How does a small helical protein grip a surface where acidic side chains sit among aromatic rings and exposed loop backbone? That is the problem posed by this site on an orphan protein from Pseudomonadota, whose sequence here may represent a single domain.

Target sequence: MDTLVNFKSEMFKPFLPDDSQVNPGVFGAELAFWISKKLAQKGIITSYPEYEDWGWYVEYCLDDNEYRLCCGNVESSQTEWQCFLEPYAKGFFDRNKAPIELARVLLNAVREVLEETDGIDDIKWSCR

Starting minibinder, 81 residues: GVEEIYKKYRDELWELLEKDMKEKLDTKSEDELRFMLHIDKNRIYRKIHNDPELNKKEQKKIRDKLKKEFKFEKVVEKLRQ

Predicted complex (target, then binder):
């Protein structure tokens, strides 16, 4: 199952105040806010975007299975983006990772959002 | 150590939220309030990122504790007290 998507867009220019830009050259907040809103319009509820060293993410929960939809830029680019699924593991040694198959609804919605949006180009899905 | 540094940033975040958000709870929309919380959290995350006493693992630990403590509904509930 393809869980990583790369695409190009000029829609996600940084707009957060400078003192809230945590890691220079690491973007994705605008993408995460945008995709979270689009997913909600399709009935898919996520958490509010949160920061990490590599970008931003939203959380998706289905039947006690937790996933992150991770959003970031490629190598400091402000036009090359990626989103990827990260299943959350419960218990020791990652033994109880959330099944990828249960995130199909989320990933299908992401695909639809990207495909229906003017200004998103060069969409490529792959496995991580 | 790391617990004392976490408490410092936790207290700074509450001070920012009291200043920026508390008096606006009844006049701003939920979306605006969530964005205010997001901005103040990231201001603290930036300070954590640049803290010379913390390595990357410690920075993430502190951020994770703040994320759990500062969920929107909990913040609103506490600011109204």
């Amino acid at each position: 199952m393809d869980t990583l998507v790369n695409f190009k867009s000029e829609m996600f220019k940084p707009f957060l105040p400078d003192d809230s830009q945590v890691n220079p050259g690491v973007f994705g907040a605008e993408l995460a806010f945008w995709i979270s809103k689009k997913l909600a319009q399709k009935g898919i509820i996520t958490s509010y975007p949160e920061y990490e060293d590599w970008g931003w993410y939203v959380e998706y929960c289905l039947d006690d299975n937790e996933y992150r939809l991770c959003c970031g830029n490629v190598e400091s680019s402000q036009t090359e983006w990626q989103c990827f699924l990260e299943p959350y593991a419960k218990g020791f040694f990652d033994r109880n990772k959330a099944p990828i198959e249960l995130a199909r609804v989320l990933l299908n919605a992401v695909r639809e959002v990207l495909e229906e949006t003017d200004g998103i180009d060069d969409i490529k899905w792959s496995c991580r | 150590g790391v617990e004392e540094i976490y408490k410092k940033y936790r207290d700074e975040l509450w001070e920012l939220l009291e200043k920026d958000m508390k008096e606006k709870l009844d006049t701003k929309s939920e979306d605006e309030l969530r964005f205010m919380l997001h901005i103040d959290k990231n201001r603290i995350y930036r300070k954590i990122h640049n803290d010379p006493e913390l390595n990357k693992k410690e920075q993430k630990k502190i951020r994770d504790k703040l994320k759990k403590e500062f969920k929107f509904e909990k913040v609103v509930e506490k600011l109204r007290q």

All structures and binding outcomes here are computed rather than measured. In the starting model, binder helix 2 lies along target residues Phe15 to Asn23 and reaches Phe33 and Tyr48 to Tyr51, while binder helix 3 faces the target's Glu50, Glu52 and Asp53.

## Candidate 1: Lys41→Tyr + Tyr45→Phe

On binder helix 2, Lys41 forms a salt bridge with target Glu50, and Tyr45 rests against target Val22 and Tyr51. Compared with the starting design, the double mutant shows a large loss of predicted affinity. It cannot be placed reliably on the target. Losing the charge pair may be responsible, but so may losing the tyrosine hydroxyl.

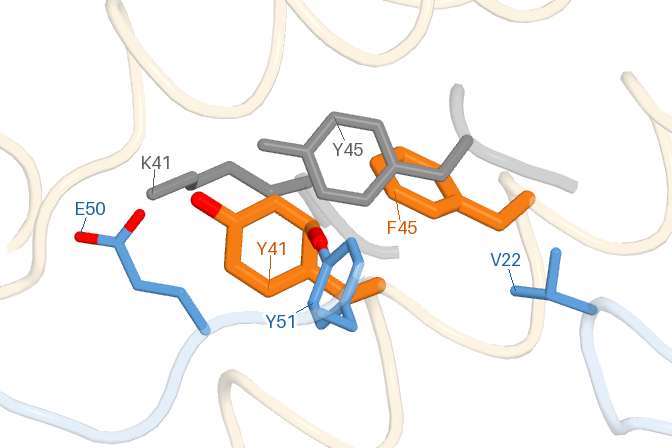
Lys41→Tyr + Tyr45→Phe near target Val22, Glu50 and Tyr51, with old side chains gray, new ones orange and target residues blue. The close-ups each come from a single predicted structure, whose polar contacts are dashed; the description keeps to bonds found in a majority of the models.

## Candidate 2: His49→Ser

Further along helix 2, His49 leans on target Val22 and Asn23. Serine renders the binder much less potent in the prediction, with no dependable bound arrangement. It is probably too short to cover this loop as the ring does.

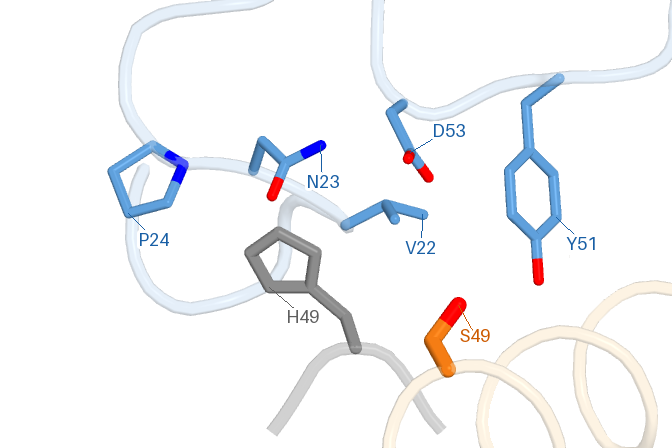
His49→Ser beside target Val22, Asn23 and Pro24.

## Candidate 3: Arg63→Leu

Arg63, on binder helix 3, lies against target Tyr51 and forms salt bridges with Glu52 and Asp53. The leucine variant is expected to bind far less avidly than the best design so far. Its placement is uncertain. Leucine offers hydrocarbon for the ring but nothing for the carboxylates, which may explain the loss.

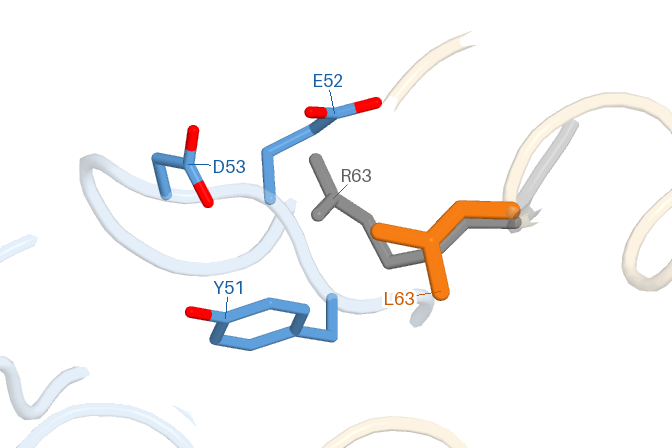
Arg63→Leu laid onto the earlier pose, with target Tyr51, Glu52 and Asp53.

## Candidate 4: Arg63→Asn

The same arginine, spanning target Tyr51 to Asp53, now becomes a small polar residue. This change severely impairs modelled binding, and no convincing complex emerges. Together with leucine, asparagine suggests that this position needs charge, reach or both.

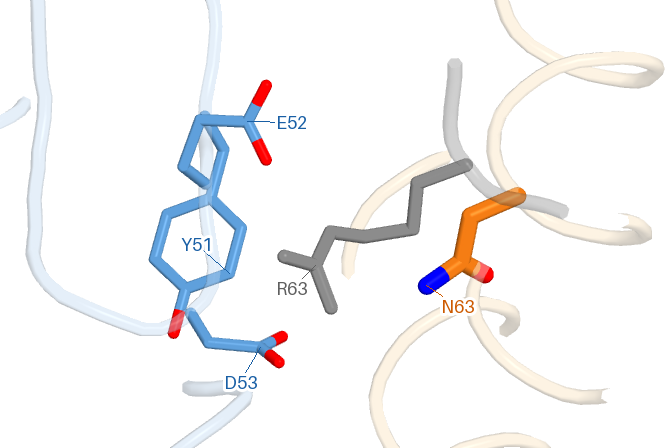
Arg63→Asn facing target Tyr51, Glu52 and Asp53.

## Candidate 5: Lys60→Arg + Lys67→Leu

Both helix 3 lysines pair with target Glu52. Lys60 also sits near target Arg68, while Lys67 touches target Glu50 and hydrogen-bonds to Tyr57 and the Tyr51 backbone. Against the best design so far, predicted affinity falls sharply. The new contacts are unresolved. Leucine cannot replace the polar bonds of Lys67, a plausible cause, although neither mutation is tested alone.

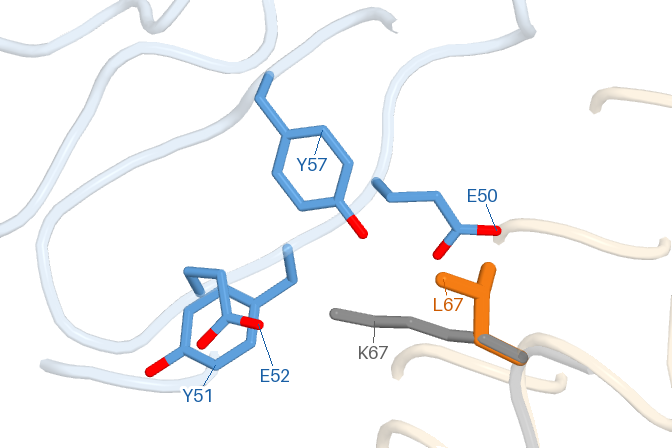
Lys67→Leu laid onto the earlier pose, with target Glu50, Tyr51, Glu52 and Tyr57.

## Candidate 6: Arg46→Lys

Arg46, on helix 2, hydrogen-bonds to the backbone of target Asp18 and Gln21 and touches Asp19 and Val22. Lysine makes the binder more potent in the prediction and is carried forward. It keeps those contacts and also settles against target Gln21. Its compact ammonium group may fit this loop better than a broad guanidinium does.

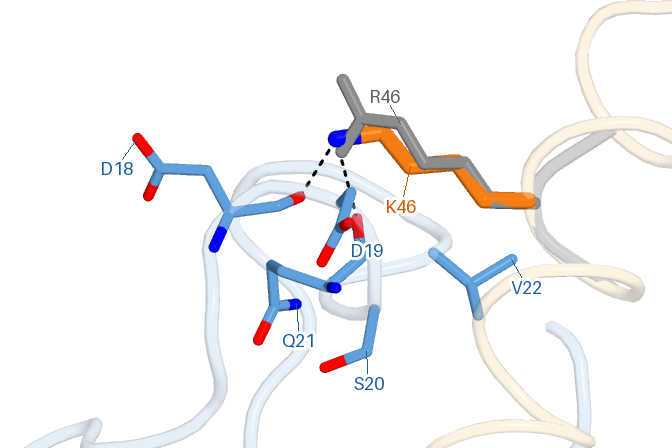
Arg46→Lys against target residues Asp18 to Val22.

## Candidate 7: Asn42→Glu

In the updated design, Asn42 of helix 2 nestles against target Ser20 and Trp56. The glutamate variant is predicted to bind much less avidly. No trustworthy pose results. Partly burying a carboxylate on an already acidic surface is probably costly.

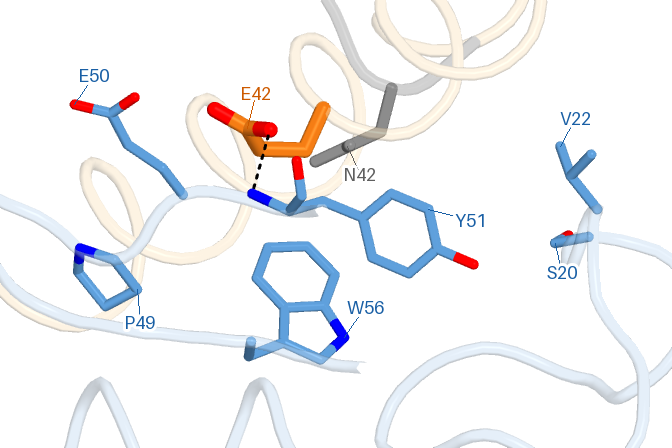
Asn42→Glu near target Ser20, Glu50 and Trp56.

## Candidate 8: Arg34→Val + Arg63→Asn

Arg34, on helix 2, rests on target Tyr48, while Arg63 engages target Tyr51 to Asp53. Swapped into the best design so far, the pair greatly weakens computed binding and leaves the docking uncertain. Arg63→Asn is damaging alone, so this says little about valine.

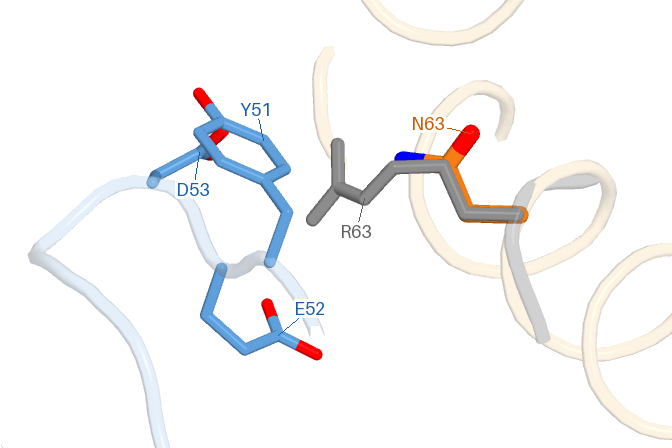
Arg63→Asn laid onto the earlier pose, with target Tyr51, Glu52 and Asp53.

## Candidate 9: Lys46→Arg + His49→Lys

Binder Lys46 and His49 together hold the target stretch from Asp18 to Asn23. The binder carrying both mutations shows a steep drop in predicted affinity, without a reliable pose. Restoring arginine presumably gives up the earlier gain, and a flexible lysine may substitute poorly for the histidine ring.

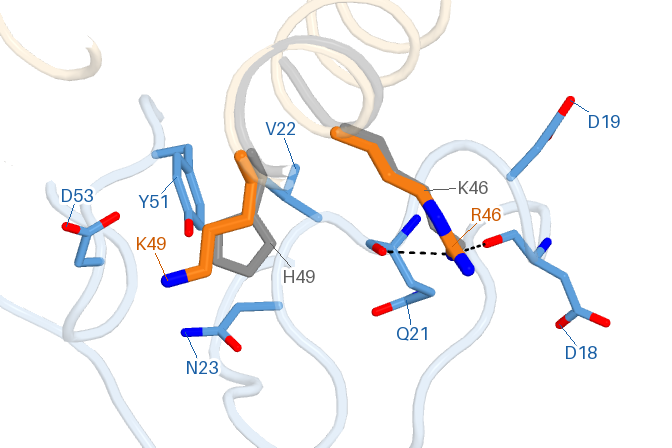
Lys46→Arg + His49→Lys near target Asp18, Gln21, Val22 and Asn23.

## Candidate 10: His49→Ser + Arg63→Asn

Binder His49 covers target Val22 and Asn23, and binder Arg63 meets target Tyr51 to Asp53. Shortening both renders the binder far less potent in the model. Its position on the target is unclear, as with each mutation alone, so Lys46 apparently cannot compensate.

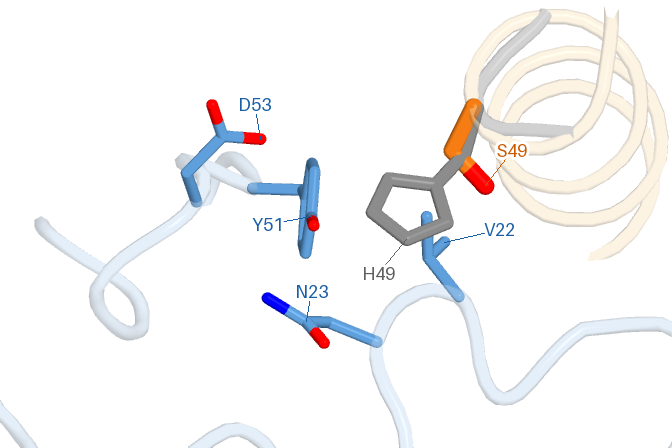
His49→Ser laid onto the earlier pose, with target Val22 and Asn23.

## Candidate 11: Lys46→Ser

Binder Lys46 bonds to the backbone of target Asp18 and Gln21 while lying along Asp19, Gln21 and Val22. The serine variant is expected to bind far less avidly. Those contacts give way to a hydrogen bond with the target's Asp19 backbone. Serine seems to lack the length and charge that lysine and arginine both bring.

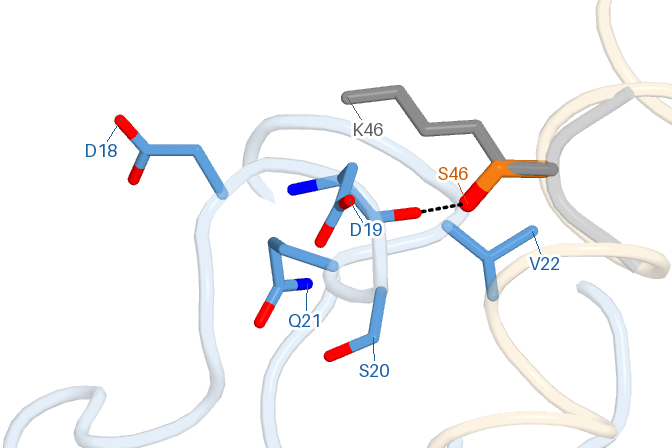
Lys46→Ser beside target residues Asp18 to Val22.

## Candidate 12: Arg34→Glu + Arg63→Ile

These binder arginines contact target Tyr48 and Tyr51 to Asp53, respectively. Replacing them badly impairs predicted binding, and no clear complex forms. Losing the Arg63 salt bridges could suffice, though added negative charge may contribute.

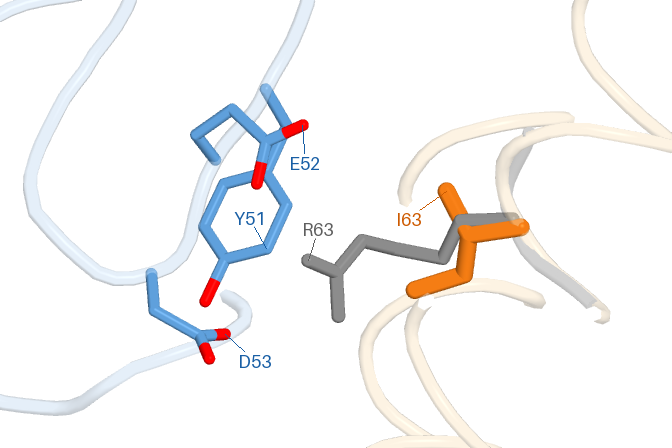
Arg63→Ile laid onto the earlier pose, with target Tyr51, Glu52 and Asp53.

## Candidate 13: Lys65→Glu

Lys65, on binder helix 3, has no persistent contact with the target. Relative to the best design so far, the mutant loses predicted affinity. Glutamate makes no lasting contact either, so the contacts do not explain this result.

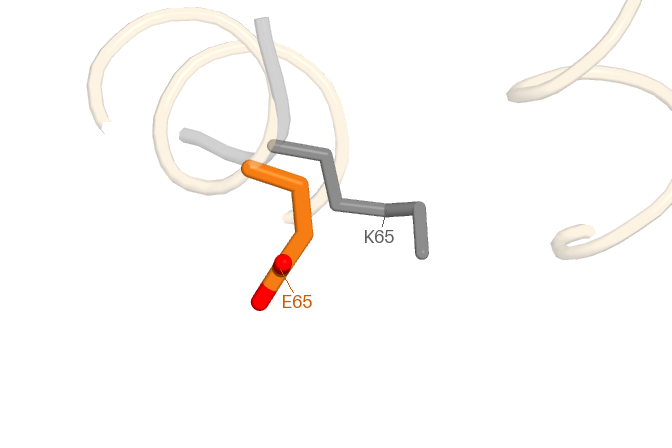
Lys65→Glu, with no target residue close enough to draw.

## Candidate 14: Lys61→Glu

Lys61, a turn earlier on that helix, also lacks a regular target partner. Glutamate leaves predicted potency about the same and is not kept. It too stays out of contact, suggesting that the binder's net charge alone does not decide the outcome.

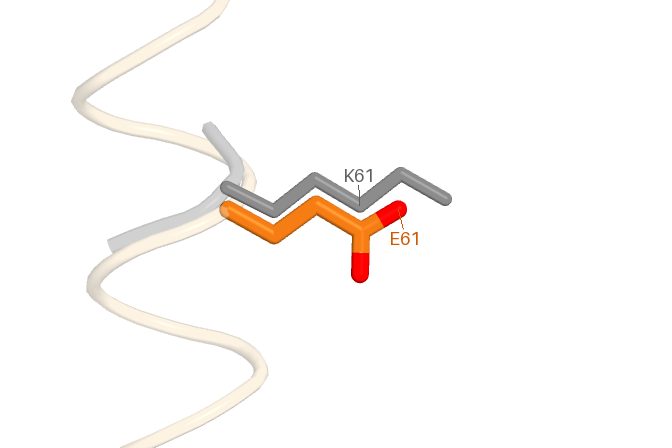
Lys61→Glu, with no target residue within drawing range.

## Candidate 15: Phe35→Glu + Asp64→Arg

Phe35, on helix 2, sits against target Phe15 and Phe33, while Asp64, on helix 3, lies near the like-charged target Glu52. This variant is predicted to bind much less avidly, and its pose is unsettled. Placing a carboxylate among aromatic rings may outweigh any relief of repulsion, but the two effects cannot be separated.

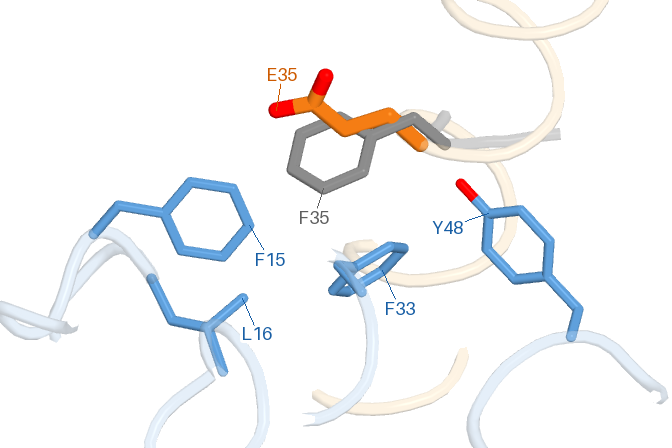
Phe35→Glu near target Phe15, Leu16, Phe33 and Tyr48.

## Candidate 16: Phe35→Tyr + His38→Leu

Binder Phe35 touches target Phe15 and Phe33. One turn along, His38 contacts target Phe33 and Trp56 and hydrogen-bonds to the Pro49 backbone. Swapped into the best design so far, these mutations greatly boost predicted binding, and both are carried forward.

Leu38 fits against target Phe33, Tyr48 and Trp56, while Tyr35 trades the earlier ring contacts for a backbone hydrogen bond to target Tyr48. Nearby, binder Ile39 gains a backbone hydrogen bond to target Ser20, which binder Arg43 no longer touches. A nonpolar leucine plausibly suits this aromatic patch better than histidine, but the credit belongs to the pair.

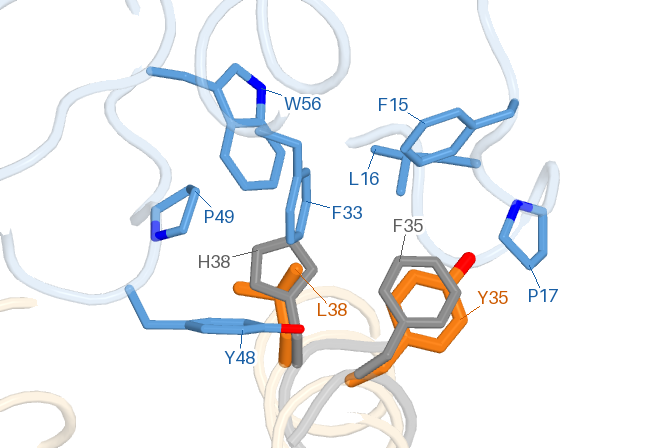
Phe35→Tyr + His38→Leu among target Phe15, Phe33, Tyr48 and Trp56.

## Candidate 17: Asn42→Met

Binder Asn42 now touches target Ser20, Val22 and Trp56. Compared with the best design so far, the methionine variant shows lower predicted affinity. Met42 contacts target Ser20, Tyr51 and Trp56, and binder His49 gains a hydrogen bond to target Asn23. However, binder Ile39 loses its hold on target Ser20, and binder Tyr45 leaves target Val22. The longer side chain may nudge its neighbours off the target.

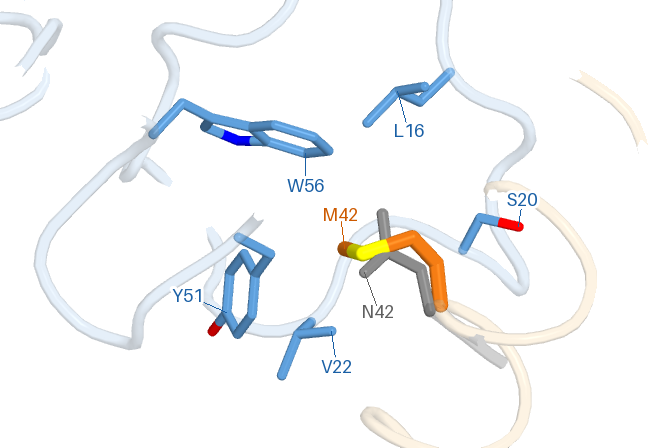
Asn42→Met near target Ser20, Val22, Tyr51 and Trp56.

## What this target wants

The best design overall is candidate 16, carrying Phe35→Tyr + His38→Leu + Arg46→Lys. Its interface is modelled with confidence, and it is predicted to bind far better than the start.

Final sequence: GVEEIYKKYRDELWELLEKDMKEKLDTKSEDELRYMLLIDKNRIYKKIHNDPELNKKEQKKIRDKLKKEFKFEKVVEKLRQ

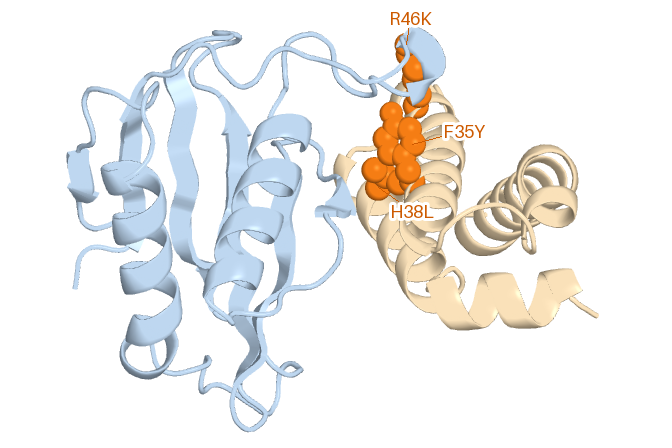
The final complex, with the target pale blue, the binder pale orange and side chains that differ from the start as orange spheres.

On binder helix 2, the predictions favor Tyr35 together with nonpolar Leu38 at the target's aromatic patch. Along the target's Asp18 to Asn23 stretch, they favor a compact, neutral Asn42, a long, positive Lys46 and the ring of His49. On helix 3, they favor Arg63 reaching across target Tyr51 to Glu52. The binder's Lys41, Lys60 and Lys67 also meet target acids, and its Arg34 and Tyr45 rest on target tyrosines, though none of these is tested alone.

The predictions argue against shortening binder positions 46, 49 or 63, lengthening position 42, or introducing carboxylates on the binding face. They also favor keeping Lys65, a reminder that a residue outside the interface is not always free to change.